Designing an antibody Fv against a plant RRM domain

Our target was an RNA recognition motif (RRM) domain-containing protein from flowering plants. The site was a largely helical surface with both hydrophobic and charged side chains. Every structure and outcome here was computed rather than measured, so take each effect on binding as a prediction.

The target sequence: MDCVVQNYTAGNPAPVLYVKNLAKDVIADDFYYIFGSLFGSVEAAKSGLQVKLMQEGRMRGQAFLTFPSIELAHLALNRVNGYVLKGKPMIIQFGRNPLLLKLDLVHLLYNR

The starting Fv: VH: QVQLQESGAEVMKPGASVKISCKATGYTSNNNYIEWVKQRPGHGLEWIGEILTGSGRTYYNEKFKGKATFTADTSSNTAYMQLSSLTSEDSAVYYCARIIIDGMYWGQGTTLTVSS VL: DIELTQSPATLSVTPGDSVSLSCRASQSVNKLLHWYQQKSHESPRLLIKYATKLESGIPSRFSGSGSGTDFTLSINSVETEDFGMYFCQQLVGKVFTFGGGTKLEIK

Predicted complex (target, then binder):
């Protein structure tokens, strides 16, 4: 719980990007299109990028983007931070996706 | 397969302007980061800046602001760099390049000679 | 801008020698550093991406190491086709600067 809140601060590179200031009508496919420019295609982005778009609650208008590596997340942050998506500039920083972190730990513990 | 084809060599006089093209083929998307790089003998490689072709979003190395201008034509999947107020220091090979997370593609280079 | 300093400027070797080329950054670039080879009258060719990852189609005698500010390109048993210029590039700063290059030439 406490680690999740603290991981939304900018700074240290991580394989997850935390995105804020999203327009209400943003959908997951918008991210595949935008990051398709970096992955080489929309299909490559769908295969390599995990999108968790927060559509309800206090985190509405926020998203977590999980990249295949820290290096790729860093490059993506550098290129895409401030990109105007559906009228609003995205604010991007390094972070963690709490759901994916929990699932990774479960898979490691049960050797699956 | 991805390829970047640049326009041919140019010989220009001081004070003129020139526009170099970079046509991308083998892509399924028209939304690409295209980088521009200058190479003079003895000065190595200099990053000029970039354009995101779908949106027209640009970023320039401060050293080249006022010298270089990027545009793109998404219908032809072609990026352009215009160099203005040419001097002998603008004589160089100019590359376009596409950086993606899995690799990088370079144009063949455009040689620009500025002489009186 | 982040400056990259490559050393040595020139490295003269005999085919079969093993060599290391240095690239140092003025501030941390983590692992966002690429190595290129450029032969006369050719475009740069990507060798190593993200400091340590060998690009597809590049011979395994090439390897990269380092993170942060200090990076090394190693060539184990140089071949005649390896002579040329070698550049590093960082992708952390707003300007993706290159190092000044190392010329690998035959002794």
């Amino acid at each position: 719980m406490d680690c999740v809140v603290q991981n939304y601060t900018a700074g240290n590179p991580a394989p997850v990007l935390y995105v804020k200031n999203l327009a209400k009508d943003v959908i997951a496919d918008d991210f595949y299109y935008i990051f398709g420019s970096l992955f080489g295609s929309v299909e490559a982005a769908k295969s390599g990028l995990q999108v968790k778009l927060m559509q309800e609650g206090r985190m509405r208008g926020q998203a977590f983007l999980t990249f295949p590596s820290i290096e790729l997340a860093h490059l993506a942050l550098n290129r895409v931070n401030g990109y105007v998506l559906k009228g609003k500039p995205m604010i991007i920083q390094f972070g963690r996706n709490p759901l994916l972190l929990k699932l990774d730990l479960v898979h490691l513990l049960y050797n699956r | 397969q991805v390829q970047l084809q640049e326009s041919g060599a140019e010989v220009m006089k001081p004070g003129a302007s020139v526009k170099i093209s970079c046509k991308a083929t083998g892509y399924t998307s028209n939304n690409n980061y295209i980088e521009w790089v200058k190479q003079r003998p003895g000065h190595g490689l200099e990053w000029i800046g970039e354009i995101l072709t779908g949106s027209g979003r640009t970023y320039y190395n401060e050293k080249f602001k006022g010298k270089a201008t990027f545009t793109a034509d998404t219908s032809s999947n072609t990026a352009y760099m215009q160099l203005s107020s040419l001097t002998s220091e603008d004589s160089a090979v100019y590359y376009c390049a596409r950086i993606i997370i899995d690799g990088m593609y370079w144009g063949q280079g455009t040689t620009l000679t500025v002489s009186s | 801008d982040i400056e990259l300093t490559q050393s040595p400027a020139t490295l003269s070797v005999t085919p079969g020698d093993s060599v290391s080329l240095s690239c140092r950054a003025s501030q941390s670039v983590n692992k966002l550093l690429h190595w290129y080879q450029q032969k006369s009258h050719e475009s740069p060719r990507l060798l190593i991406k993200y400091a340590t990852k060998l690009e597809s189609g590049i011979p395994s005698r090439f390897s990269g190491s380092g993170s942060g500010t200090d990076f090394t390109l190693s060539i184990n048993s140089v071949e005649t086709e390896d002579f040329g210029m070698y550049f590093c590039q960082q992708l952390v700063g707003k300007v993706f600067t290159f190092g000044g290059g190392t010329k690998l030439e035959i002794k």

Residues were numbered sequentially along each chain, not by an antibody scheme. The heavy chain faced target Y33, S37 to G40, and Y83, while the light chain faced the helix carrying target E71, H74 and L75. Both reached target L72 and R79. Each mutant was made from, and compared with, the best design so far, called the parent.

1. The interface after heavy-chain I100T was predicted to be about as stable as before. Isoleucine had rested against target L38 and G40, whereas the smaller threonine only grazed the surface. New contacts elsewhere, including heavy-chain I99 against target L75, may have compensated. The parent stayed.

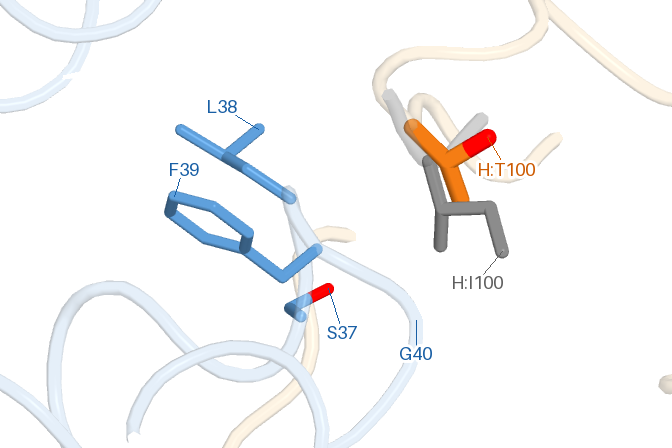
Heavy-chain I100T, with the old side chain in gray, the new one in orange, and target S37, L38, F39 and G40 in blue. Only one of the repeated predictions is pictured each time, with dashes for its possible hydrogen bonds; only those that persist from model to model count as bonds in the text.

2. Light-chain N30L was expected to raise affinity for the target. Asparagine had hydrogen-bonded to target H74, and leucine packed against it instead. Covering the histidine ring may have been worth more than a hydrogen bond that competed with water. This mutant became the parent.

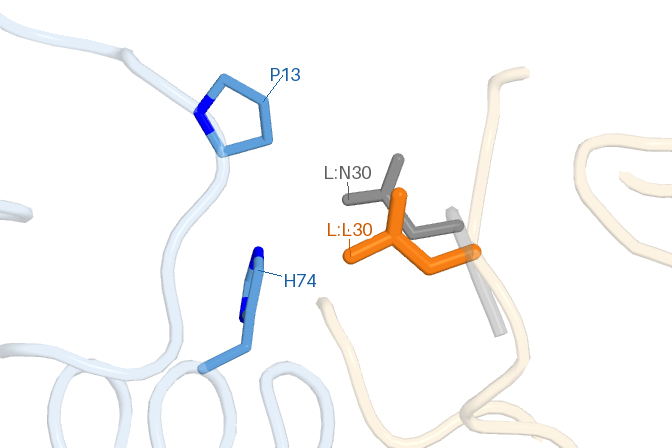
Light-chain N30L with target P13 and H74.

3. Heavy-chain Y33D: predicted binding deteriorated sharply versus the parent. Tyrosine had lain against target S37, L38 and R79 and hydrogen-bonded to the R79 backbone. Aspartate could not be placed reliably, but a short, charged side chain presumably could not replace that broad aromatic surface. Tyrosine was kept.

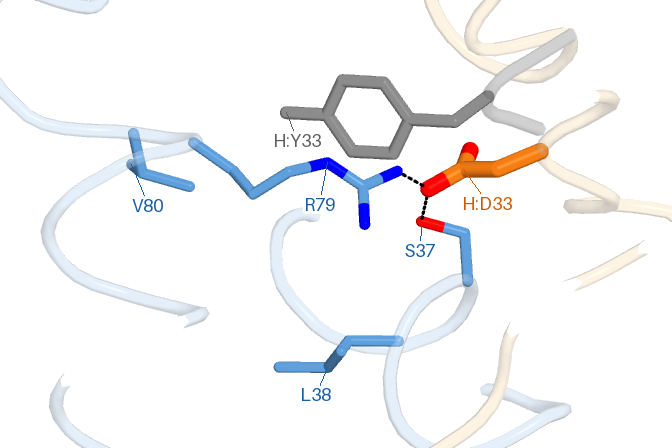
Heavy-chain Y33D with target S37, L38, R79 and V80.

4. In the models, heavy-chain L52Q appeared to compromise binding severely. Leucine had packed against target Y83, while glutamine hydrogen-bonded to target S37 instead. That polar contact was probably a poor exchange for hydrophobic cover on the ring, and the mutation was dropped.

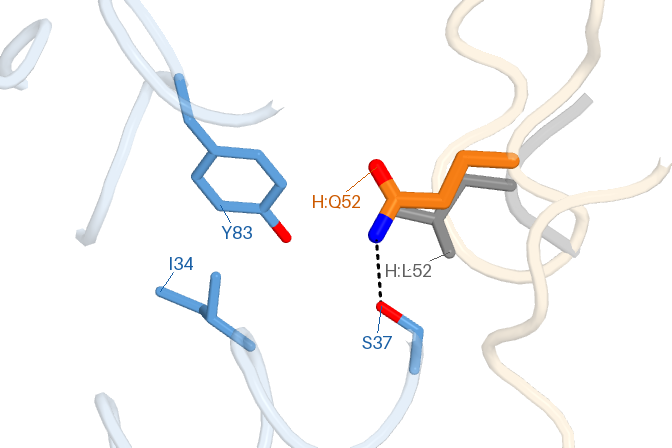
Heavy-chain L52Q with target I34, S37 and Y83.

5. Following heavy-chain R57M with light-chain F96E, predicted affinity fell far below the parent's. Methionine still touched target Y83 but lacked arginine's hydrogen bonds to the backbone of target R79 and N81. Glutamate replaced phenylalanine's packing against target R79 with a salt bridge. Either loss could have outweighed the new charge pair, and neither mutation was kept.

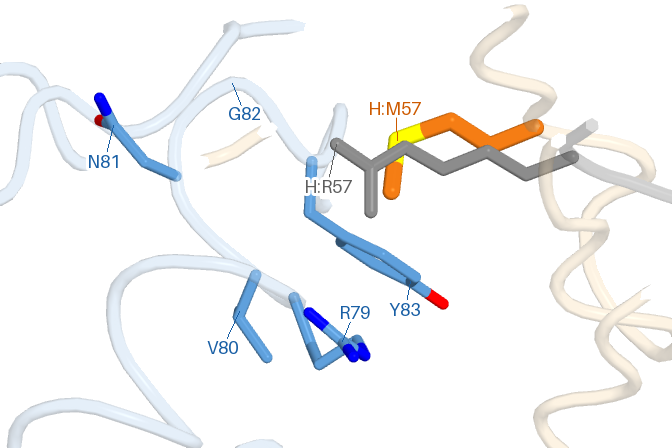
Heavy-chain R57M with target R79 through Y83.

6. When light-chain V92A was modeled, the complex was stabilized. Valine had pressed against target H74. Alanine gave that up, kept the backbone hydrogen bond to target N78 and added one to H74. Light-chain L30 and F96 also gained packing against target E71 and L75, respectively, so the smaller residue may have let the loops settle closer. This became the parent.

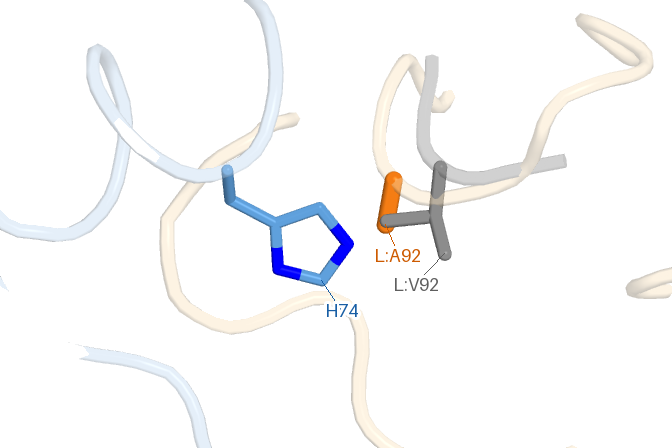
Light-chain V92A with target H74.

7. The modeled interface after light-chain K31F was much less stable. Both side chains lay against target E71, but phenylalanine removed a positive charge beside that acid. The packing just gained by light-chain L30 and F96 also disappeared. Both effects may have contributed, and lysine stayed.

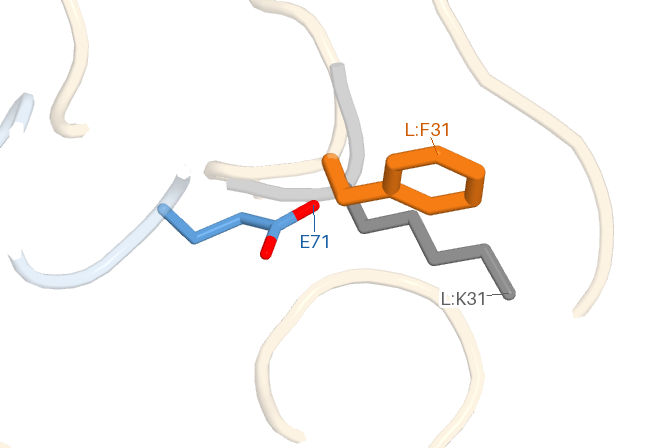
Light-chain K31F with target E71.

8. Heavy-chain I99L and D102S together were expected to raise affinity. Position 99 shifted its packing from target L75 to R79, whose long hydrocarbon stem can suit a leucine. Position 102 lost a negative charge but had no lasting target contact before or after. Neither mutation could be credited alone, and both passed into the new parent.

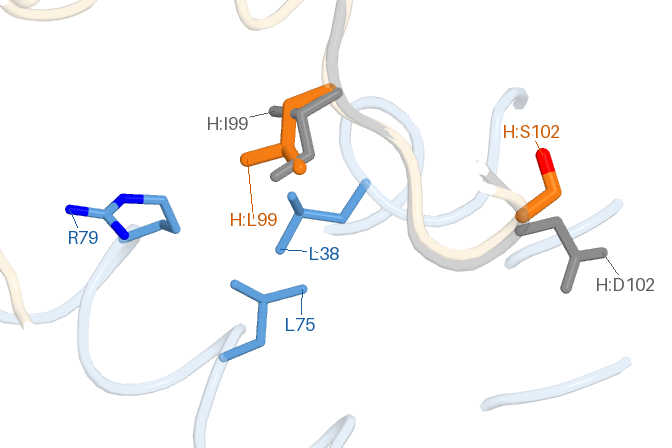
Heavy-chain I99L and D102S with target L38, L75 and R79.

9. Heavy-chain E50R with light-chain L91P: computed binding deteriorated greatly. Glutamate's salt bridge to target R79 gave way to two positive charges side by side. Leucine had only brushed target L75, and proline gained a backbone hydrogen bond to R79. Repulsion was a likely cause, though proline may also have disturbed its loop, where light-chain K94 and F96 lost contacts. The pair was discarded.

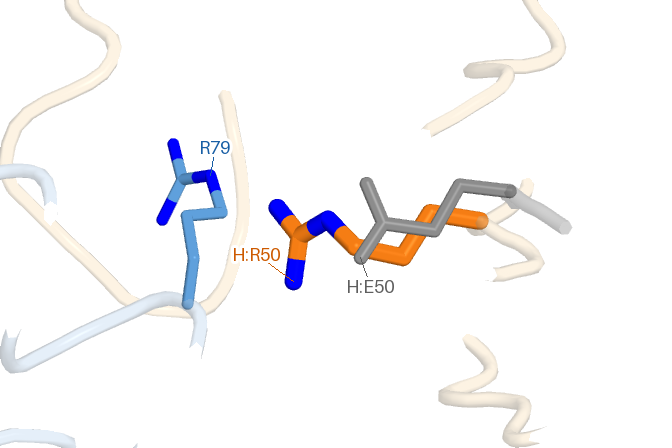
Heavy-chain E50R with target R79.

10. In the predictions, heavy-chain N31H with light-chain L32N appeared neutral. Histidine still met target Y33 but lost the hydrogen bonds to target S37. The new light-chain asparagine gave up packing against target H74 and hydrogen-bonded to the E71 backbone. Gains and losses may have balanced, and the parent was unchanged.

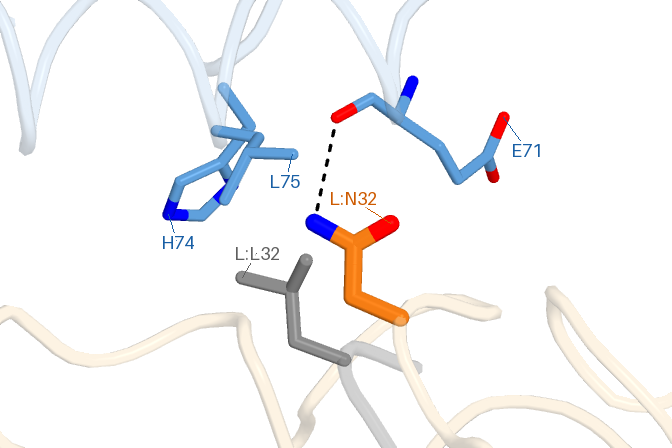
Light-chain L32N with target E71, H74 and L75.

11. Following heavy-chain S29Y, predicted affinity stayed near the parent's. Serine had made no persistent contact. Tyrosine spread across target G36, S37, G40, S41 and V42 and hydrogen-bonded to the backbone of target Y33. The contacts did not explain why so much added surface brought no benefit. The mutation was not retained.

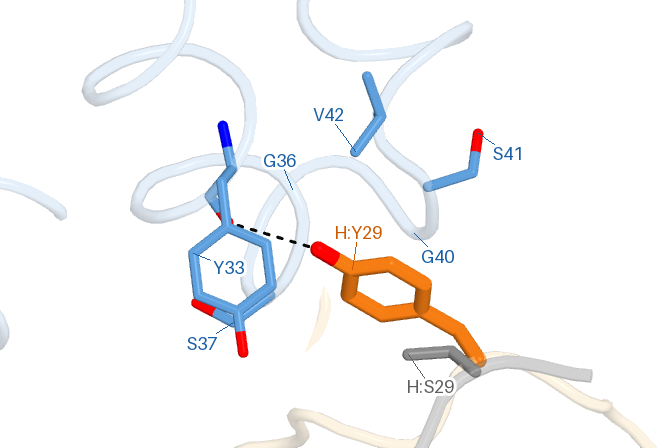
Heavy-chain S29Y with target Y33, G36, S37, G40, S41 and V42.

12. When light-chain G93S was modeled, the stability of the complex was essentially unaffected. Glycine and serine alike only skimmed target N78 and R79, so the added hydroxyl apparently found little to do. The parent stood.

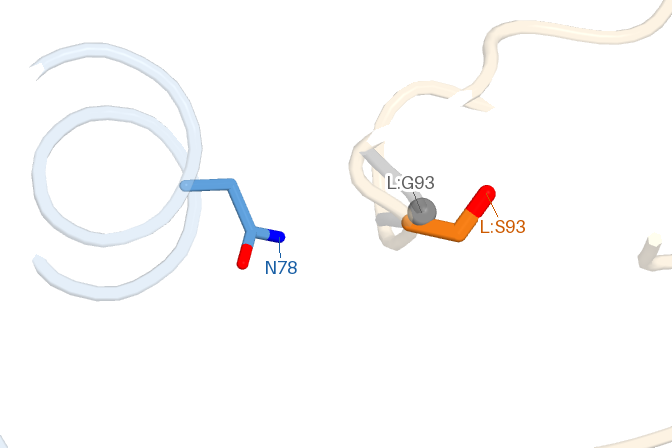
Light-chain G93S with target N78.

13. The interface after heavy-chain E50D with light-chain A92V was predicted to be less stable. The shorter aspartate kept the salt bridge to target R79 but no longer packed against it. Restoring valine removed the backbone hydrogen bond to target H74. Mutant 6 suggested that valine bore some of the cost, while aspartate's share remained unknown. Neither was carried forward.

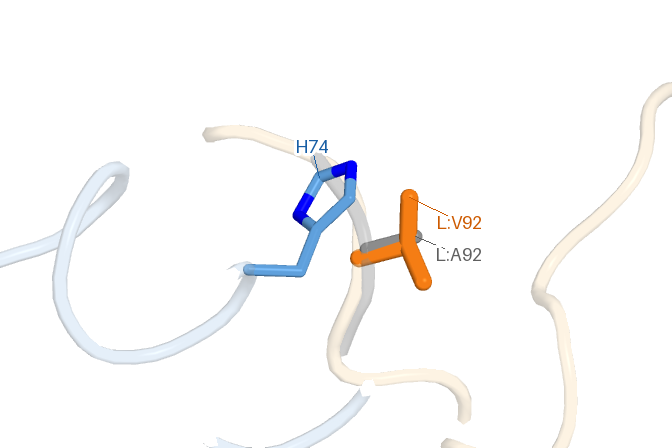
Light-chain A92V with target H74.

14. Heavy-chain I101M with light-chain F96Y was expected to lower affinity. Methionine kept isoleucine's contacts with target L38, F39 and L72 and also reached F67, while tyrosine added a hydrogen bond to target R79. However, heavy-chain L99 lost its packing against R79, and light-chain K31 lost its backbone hydrogen bond to target E71. The longer side chains may have unsettled the fit, and both were set aside.

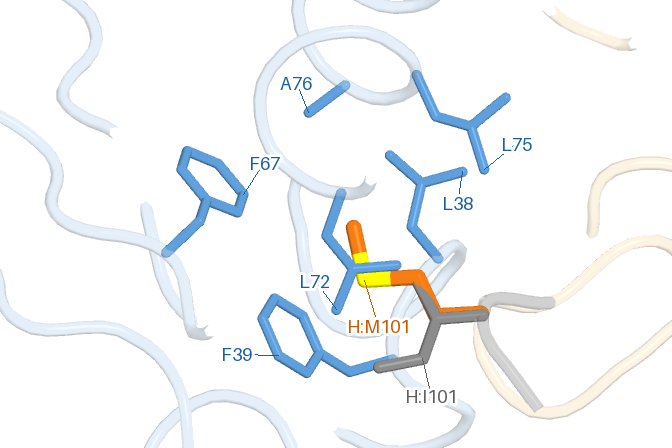
Heavy-chain I101M with target L38, F39, F67, L72, L75 and A76.

15. Light-chain L32M: predicted binding held steady. Methionine kept leucine's packing against target E71 and H74 and extended to L75. Neighboring light-chain L30 lost its own contacts with E71 and H74, perhaps canceling the gain. Leucine remained.

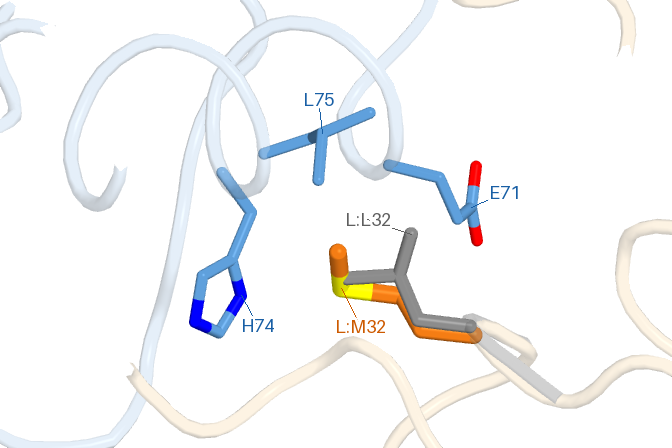
Light-chain L32M with target E71, H74 and L75.

16. As computed, light-chain L91M with K94R appeared neutral. Methionine, like leucine, hardly reached target L75. Arginine kept lysine's contacts, added a hydrogen bond to the backbone of target N78 and leaned against R79. It also brought its positive charge close to that arginine, which may have offset the gains. The parent was retained.

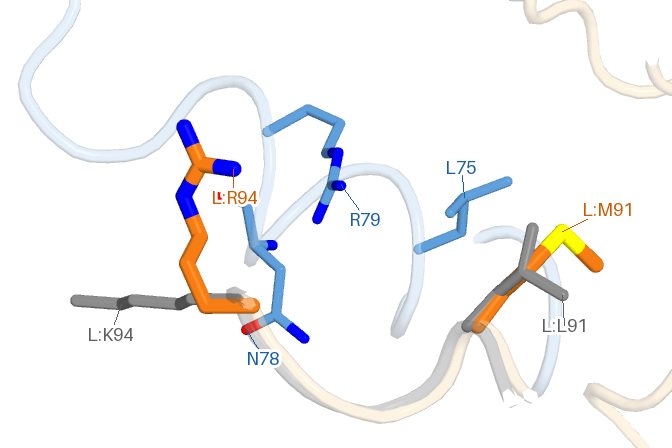
Light-chain K94R and L91M with target L75, N78 and R79.

The best design overall was mutant 8, which carried light-chain N30L and V92A with heavy-chain I99L and D102S. Its interface was modeled with confidence, and its predicted binding was far better than that of the starting Fv.

The final sequence: VH: QVQLQESGAEVMKPGASVKISCKATGYTSNNNYIEWVKQRPGHGLEWIGEILTGSGRTYYNEKFKGKATFTADTSSNTAYMQLSSLTSEDSAVYYCARLIISGMYWGQGTTLTVSS VL: DIELTQSPATLSVTPGDSVSLSCRASQSVLKLLHWYQQKSHESPRLLIKYATKLESGIPSRFSGSGSGTDFTLSINSVETEDFGMYFCQQLAGKVFTFGGGTKLEIK

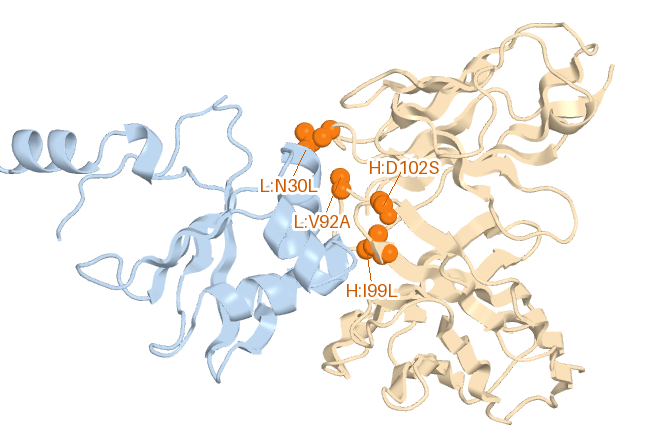
The final complex, with the target in pale blue, the binder in pale orange, and side chains that differ from the start as orange spheres.

So what did this target want? Around target R79, the predictions favored an acid at heavy-chain E50, accompanied by aromatic and aliphatic packing from heavy-chain Y33 and L99 and light-chain F96. Near target Y83, they favored hydrophobic heavy-chain L52, with heavy-chain R57 donating hydrogen bonds to the target backbone. Branched, nonpolar heavy-chain I101 covered target L38, F39 and L72. Of these binder positions, only heavy-chain 33 and 52 were mutated alone, so the other preferences were less certain.

Along target E71 and H74, the models favored leucine at light-chain 30, lysine at light-chain 31, and a small residue at light-chain 92 that left the bonding to its backbone. They argued against making heavy-chain 33 acidic or 52 polar, against phenylalanine at light-chain 31, and probably against reversing the charge at heavy-chain 50. Extra contacts alone did not ensure better predicted binding, and the gains came from modest changes that left the main contacts in place.